Edits to a minibinder against a Lachnospiraceae sigma-70 region 3 protein

Target, an RNA polymerase sigma-70 region 3 domain-containing protein (possibly one domain of it): MKDKTVLEMYLEDMKNIKPLDEAKKDDLLKALCTGDNNAKNRLIEAHMMYATELVQPFMGCGQEVMDLISESHLALTMAVTEYKSGDLKAQIRQAVEKRLNEIIDEQNRAKHDSNELTNRLNELMEISSALANEYGREATAKELSDRLLIPQDEVEELLKISLNAINLDKNI

Starting binder, 84 residues: RRDEPLEIIREAAEVLLEAAEDMSDREKIAVIDILNNAARRFRESSDDSDDDGPLGSAAFFLANIAARLQKRQRRRAIRKLLRR

Co-folded model of the target and the binder:
Amino acid sequence: MKDKTVLEMYLEDMKNIKPLDEAKKDDLLKALCTGDNNAKNRLIEAHMMYATELVQPFMGCGQEVMDLISESHLALTMAVTEYKSGDLKAQIRQAVEKRLNEIIDEQNRAKHDSNELTNRLNELMEISSALANEYGREATAKELSDRLLIPQDEVEELLKISLNAINLDKNI
Amino acid sequence: RRDEPLEIIREAAEVLLEAAEDMSDREKIAVIDILNNAARRFRESSDDSDDDGPLGSAAFFLANIAARLQKRQRRRAIRKLLRR
Repeated sequence: MKDKTVLEMYLEDMKNIKPLDEAKKDDLLKALCTGDNNAKNRLIEAHMMYATELVQPFMGCGQEVMDLISESHLALTMAVTEYKSGDLKAQIRQAVEKRLNEIIDEQNRAKHDSNELTNRLNELMEISSALANEYGREATAKELSDRLLIPQDEVEELLKISLNAINLDKNI
Repeated sequence: RRDEPLEIIREAAEVLLEAAEDMSDREKIAVIDILNNAARRFRESSDDSDDDGPLGSAAFFLANIAARLQKRQRRRAIRKLLRR
């Protein structure tokens, strides 16, 4: 029998959490506001499955499900910790959905930036090859800088990056 | 296997310590609360090895937060290069 993955252990852990007794909810909320850590922990535990369920509409947007689940748990914890009054479940929903939308926006910006860096590297490599053919030798960083009309130190930074054959799409 | 989640926790904690300045105070407090809860639940489970859920939950959470901090750092580095 294979060992369980940590995701499977997390999901199994959530199944073992007892549901919140609605008759005790108001007492727990009062205790939470006085700084009772047991009430805080109980309210977080009782909403862990709810926070995980809130992930479903965000699946399929290019985000790893494990990132979404761990971030929903973090947002849930912040919402309970900062609770003052009102509908806790609604505040948890707002906090989780806000955070998950921010993650999607961050990923989209990161993909755009990675593509732009790749385009700059490809352009540098094309010009470098063309000048090498023209000169019969490799062009210097200054010669590339003059041809591309960008600072020499920027050319040197781009050349350092081009020596690293790393798939940036998997790391963003 | 019990040692695997502990090793994941140890490795993730090293990343968190190195990247702590990239975490807000709100994030730090919430991470501590999540870990304390997992530790409490782990202690409350019997010595029965079938209930490793809280240990796995801690490993899952820490590994994913550590990975997110590393992505944050890489994204910042790329943006810096694009502005030069």

The site was mostly helical. Binder helix 2 lay against the target around Lys40 to Glu45 and His73 to Glu82, while helix 3 ran from the target's Tyr10 and Asp13, past Met66 and Ser70, to Leu117 and Ile161. All structures and outcomes here reflect a prediction model's reading of the interface, and none was measured.

The first mutant combined Asn36Asp in helix 2 with Asn64Ser in helix 3. Asn36 had no steady partner, and Asn64 rested on the target's Met66 and Ser70. The pair ranked better and became the parent sequence, the base for further edits. Asp36 only grazed target Asn41, while Ser64 stayed on Met66 and hydrogen bonded to target Asp67 and Ser70. Either edit could have supplied the gain.

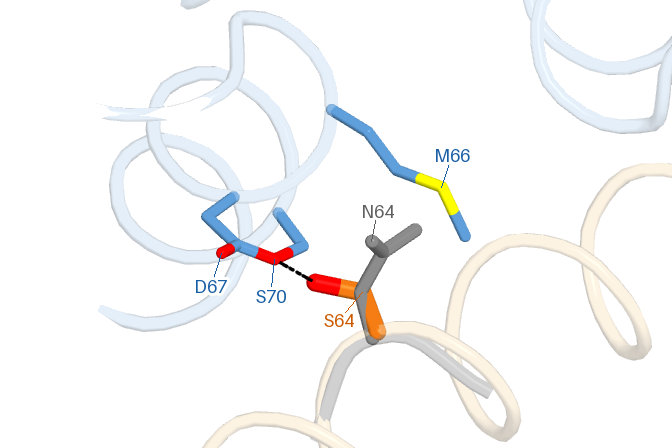
Asn64Ser, with the old side chain in gray, the new one in orange, and target Met66, Asp67 and Ser70 in blue. Only one of the repeated predictions is pictured each time, with dashes for its possible hydrogen bonds; only those that persist from model to model count as bonds in the text.

Ala63Leu enlarged a helix 3 residue that just brushed target Met66. The ranking hardly moved, and the parent sequence stood. Leucine settled against Met66, but binder Arg41 lost its packing on target Glu45, which may have offset any benefit.

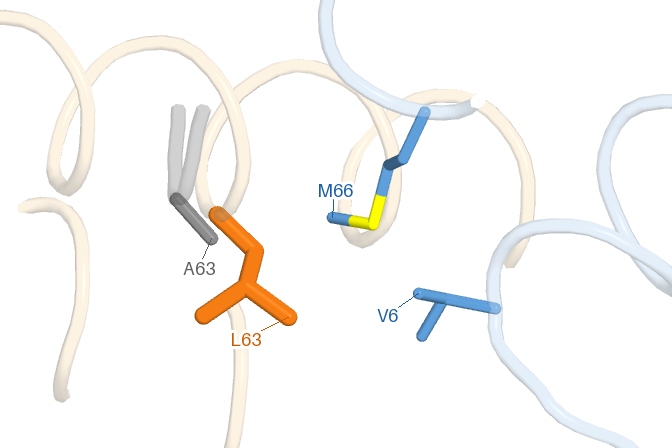
Ala63Leu beside target Val6 and Met66.

Arg41Asn replaced a helix 2 arginine that formed a salt bridge with target Asp13 and lay against Glu45. This mutant came out behind in the prediction. Asn41 held no steady contact, probably being too short to reach these acidic residues and lacking the charge to attract them.

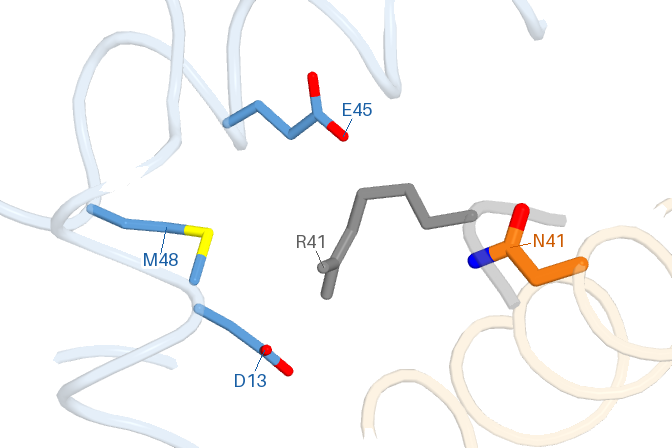
Arg41Asn with target Asp13, Glu45 and Met48.

Pro54Thr and Arg68Val came together in helix 3. Pro54 had touched target Asp13, and Arg68 had lain along target Asp67 and Glu71, pairing its charge with the latter. The mutant ranked worse. Thr54 scarcely reached Asp13, and Val68 kept only Asp67. The lost salt bridge was a plausible cause, though the edits were not separated.

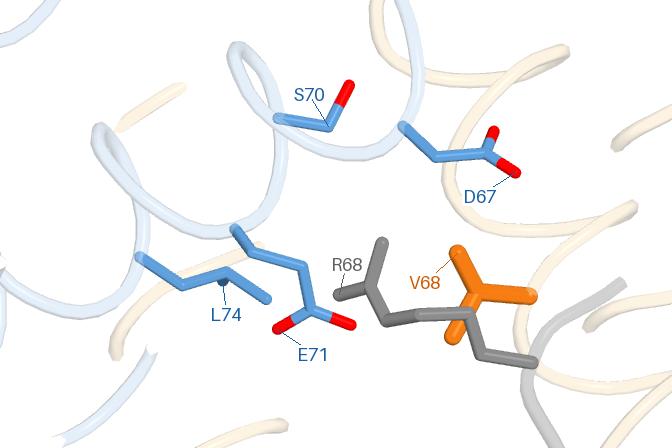
Arg68Val near target Asp67, Ser70, Glu71 and Leu74.

Leu82Tyr changed the end of helix 3, where leucine nestled among target Asp113, Glu116, Leu117 and Arg120, with a backbone hydrogen bond to Arg120. It ranked far worse. The binder could no longer be placed with confidence, so crowding by the larger ring was only a guess.

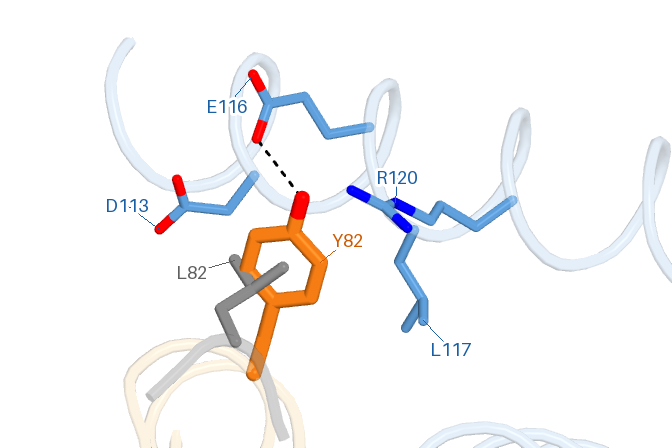
Leu82Tyr with target Asp113, Glu116, Leu117 and Arg120.

Arg40Trp exchanged a helix 2 arginine that was salt bridged to target Glu45. The mutant came out ahead and became the parent sequence. Tryptophan spread over target Asn38, Asn41, Arg42 and Glu45 and hydrogen bonded to Asn38. Nearby, binder Asn37 traded a hydrogen bond with Glu45 for one with Asn41 and reached target Ile44. The broad indole, which offers both a flat face and a hydrogen bond donor, apparently suited this polar surface better than the charge pair did.

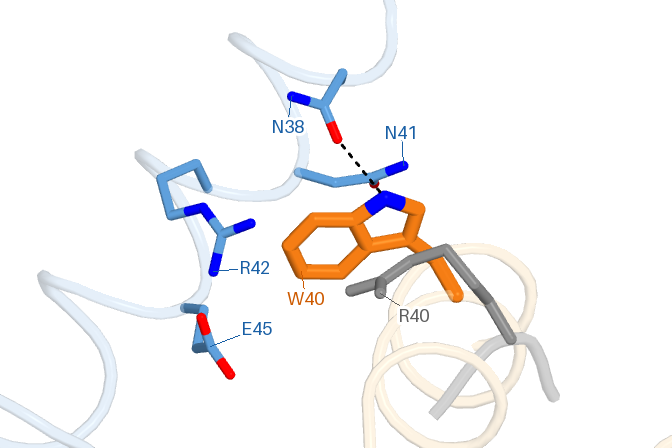
Arg40Trp with target Asn38, Asn41, Arg42 and Glu45.

Glu27Leu altered a helix 2 residue in only glancing contact with target Leu74 and Arg99. It fell far behind in the prediction. No reliable pose emerged, and the slight original contacts did not explain so large a loss.

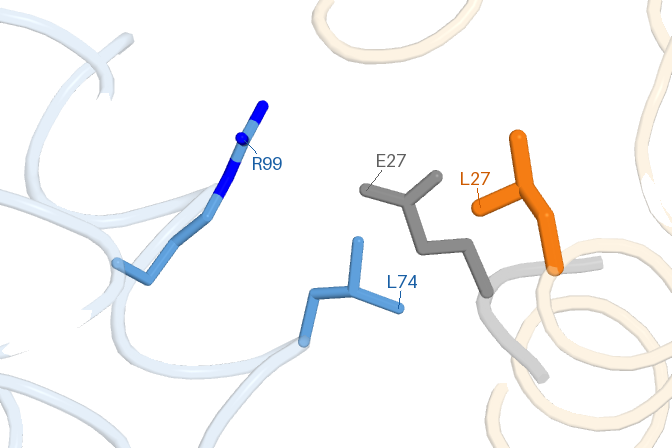
Glu27Leu near target Leu74 and Arg99.

Asn37Phe was paired with Arg68Val. In this parent sequence Asn37 engaged target Asn41 and Ile44, while Arg68 formed salt bridges with target Glu71 and Glu106 and leaned on Ile103. The result ranked worse. Phe37 covered target Asn41, Ile44, Glu45 and Met48 without the old hydrogen bonds, and Val68 touched target Ser70 and Glu71. Both mutants carrying Val68 had lost ground, suggesting that this acidic patch favored arginine, but neither isolated the edit.

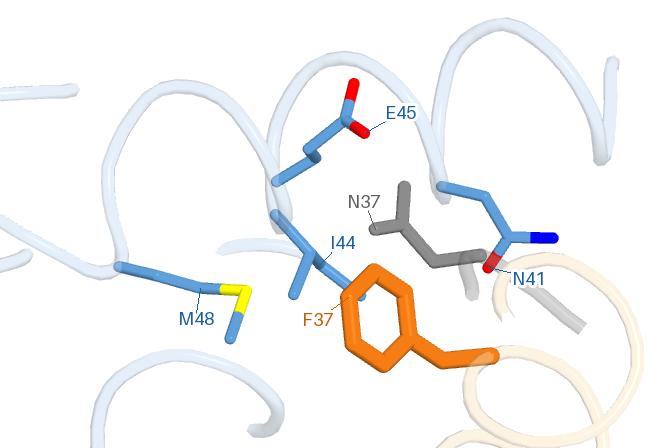
Asn37Phe with target Asn41, Ile44, Glu45 and Met48.

Leu81Phe put a ring near the end of helix 3, where leucine met target Ile161. It came out about level and was not kept. Phenylalanine instead contacted target Leu117, Glu154, Glu157 and Leu158, while binder Leu82 lost its backbone hydrogen bond. The wider contact seemed to be an even trade.

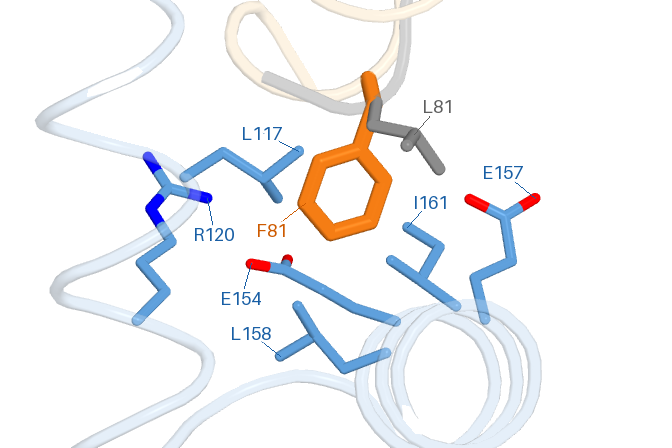
Leu81Phe among target Leu117, Glu154, Glu157, Leu158 and Ile161.

Gly56Val and Leu81His changed a helix 3 glycine that skimmed target Val6 and Met9, along with the leucine on Ile161. Together they ranked worse. Val56 pressed against Met9, His81 lay on target Glu154 and Glu157, and binder Phe60 lost target Leu7 and Tyr10. Either the disturbance of Phe60 or the more polar residue at 81 could have been responsible.

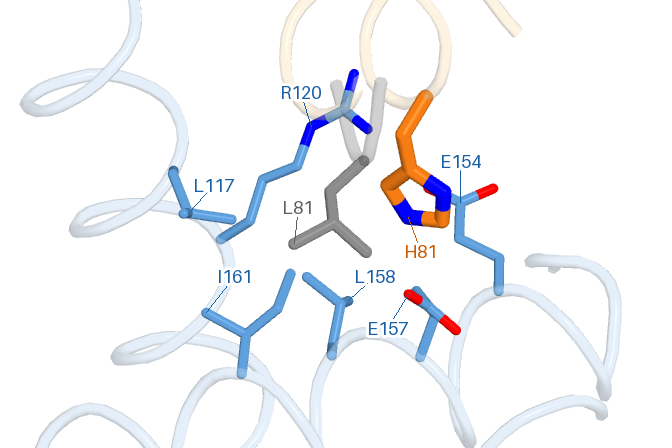
Leu81His near target Glu154, Glu157 and Ile161.

Phe61Leu trimmed a helix 3 side chain resting on target Ser70 and Leu74. The prediction showed little difference, so the parent sequence stayed. Leu61 kept Ser70 and found target Tyr10 and His73, suggesting that either hydrophobic residue could serve.

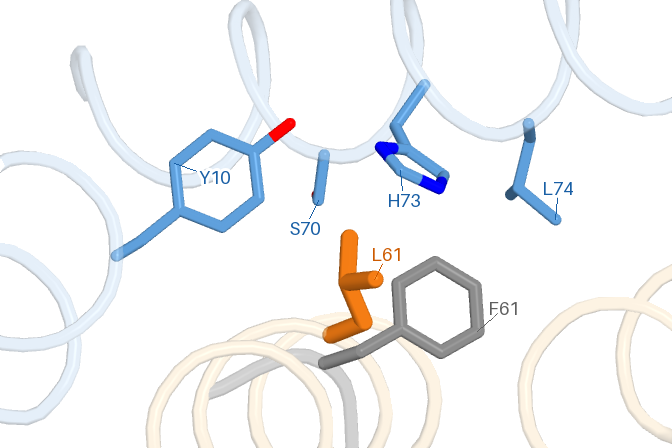
Phe61Leu with target Tyr10, Ser70, His73 and Leu74.

Ile78Lys introduced a charge where helix 3 sat against target Asp113, Leu117 and Leu168. This one ranked far worse. Lysine made no lasting contact, even with Asp113, and binder Lys71 and Arg75 lost contacts too. The target leucines probably needed a compact nonpolar partner, which may also have steadied this stretch of helix.

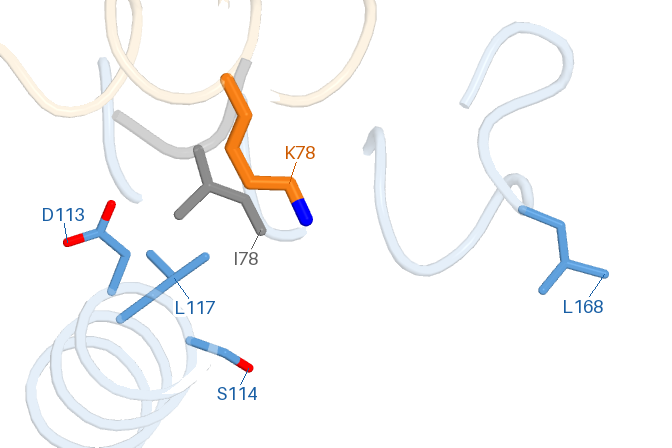
Ile78Lys with target Asp113, Ser114, Leu117 and Leu168.

Ser64Asn restored the starting residue where serine now touched target Met66 and hydrogen bonded to Ser70. It ranked about the same and was not carried forward. Asn64 again rested on both residues. Serine thus looked dispensable with Trp40 present, hinting that Asp36 contributed to the earlier gain, although Asn36Asp was never tried alone.

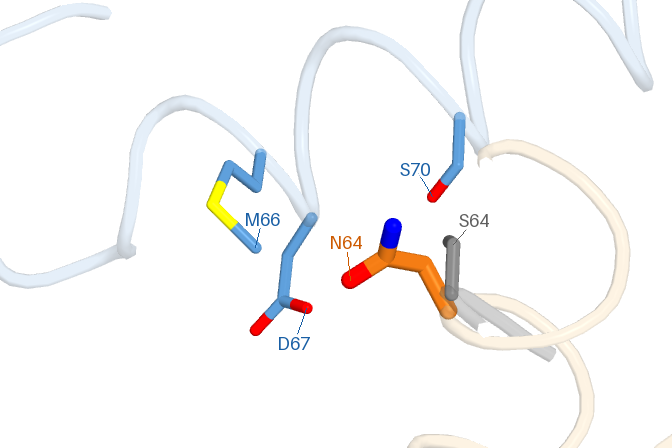
Ser64Asn beside target Met66, Asp67 and Ser70.

Arg41Lys was combined with Phe60Val. Arg41 now bridged to target Asp13 and Glu45 and lay against Ile17 and Met48. Phe60, in helix 3, sat among target Val6, Leu7, Tyr10, Met66, Ile69 and Ser70. The mutant came out far behind. Lys41 touched Glu45 but formed no salt bridge, and Val60 hardly reached Met66. Vacating a largely hydrophobic pocket and losing the charge pairs were both likely costs, in unknown proportion.

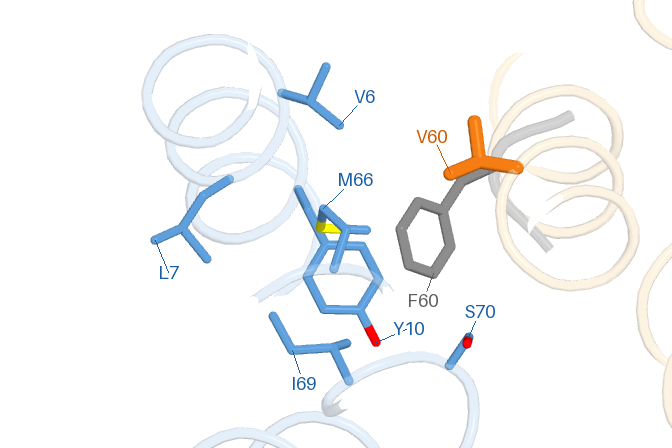
Phe60Val among target Val6, Leu7, Tyr10, Met66, Ile69 and Ser70.

Gly53Asn added a side chain early in helix 3, where glycine lightly touched target Asp13. It ranked worse. Asn53 found no steady partner, and binder Phe61, Lys71 and Arg75 lost contacts farther along. Glycine may have allowed a backbone shape that seated the helix, but the local contacts gave no clear explanation.

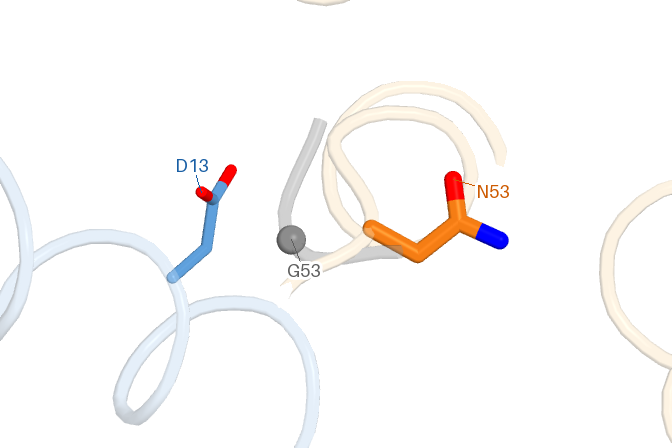
Gly53Asn near target Asp13.

Ser57Arg and Leu82His changed opposite ends of helix 3. Ser57 had rested on target Tyr10 and hydrogen bonded to Asp13, while Leu82 occupied its niche by target Leu117 and Arg120. The prediction put this mutant far behind. It gave no trustworthy pose from which to read contacts. That echoed Leu82Tyr and fitted a poor tolerance for rings at 82, though the long Arg57 could also have been the cause.

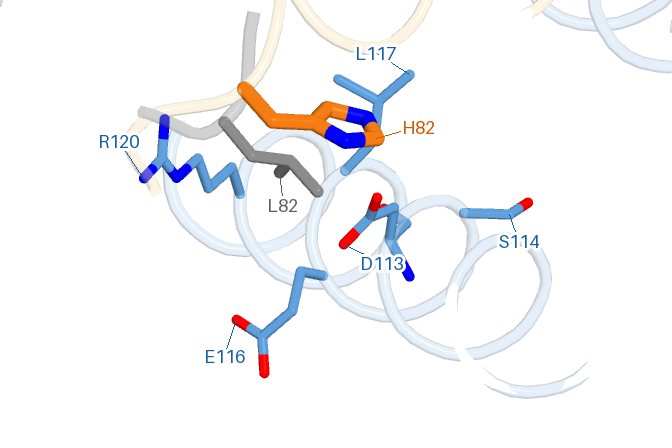
Leu82His with target Asp113, Ser114, Glu116, Leu117 and Arg120.

Arg75Lys kept the charge of a helix 3 residue that touched target Ala110 and Ile172 and hydrogen bonded to Gln107 and the Ile172 backbone. The mutant ranked worse. Lysine retained only Ala110, and binder Lys71 and Arg74 lost contacts with the target's tail. Arginine's reach and branched hydrogen bonding group seemed to matter beyond its charge.

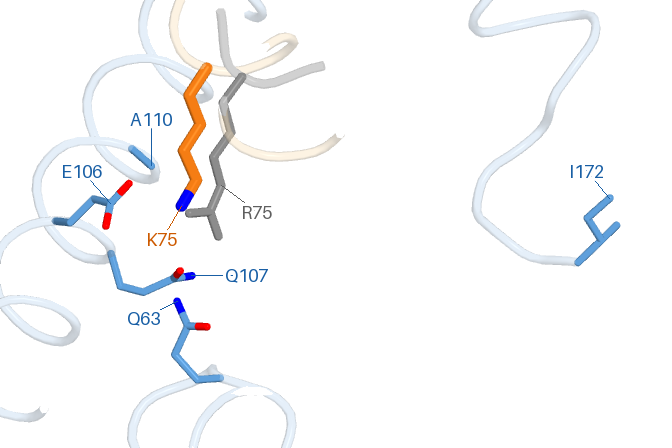
Arg75Lys with target Gln107, Ala110 and Ile172.

The best design carried Asn36Asp, Arg40Trp and Asn64Ser. It ranked better than the start, and its interface was predicted with confidence.

Final sequence: RRDEPLEIIREAAEVLLEAAEDMSDREKIAVIDILDNAAWRFRESSDDSDDDGPLGSAAFFLASIAARLQKRQRRRAIRKLLRR

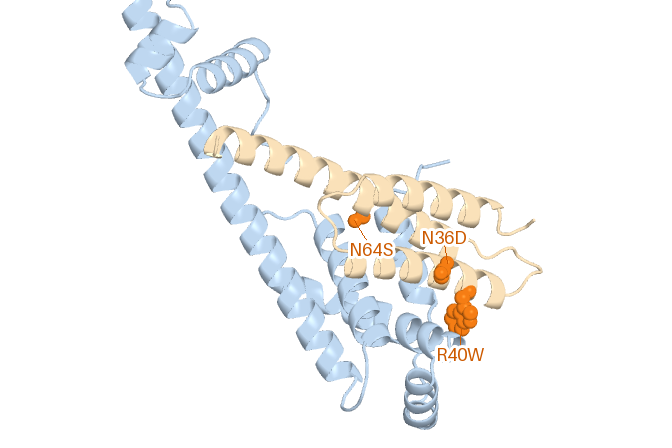
The final complex, with the target pale blue, the binder pale orange and the side chains that differ from the start as orange spheres.

On binder helix 2, the predictions favored tryptophan at 40, covering the target from Asn38 to Glu45, and arginine at 41, reaching target Asp13 and Glu45. On helix 3 they favored arginine at 75 for its hydrogen bonds, with aliphatic Ile78 and Leu82 against target Leu117. Paired edits gave less direct support to the binder's aromatic Phe60 in the hydrophobic pocket, Arg68 at the acidic patch, and small polar Asn37 and Ser57. Binder positions 61, 63, 64 and 81 tolerated the similar residues tried there. The changes to avoid were rings at 82, a positive charge at 78, shorter replacements for Arg41 or Arg75, and casual edits to Glu27 or Gly53, which mattered in the predictions despite scarcely touching the target.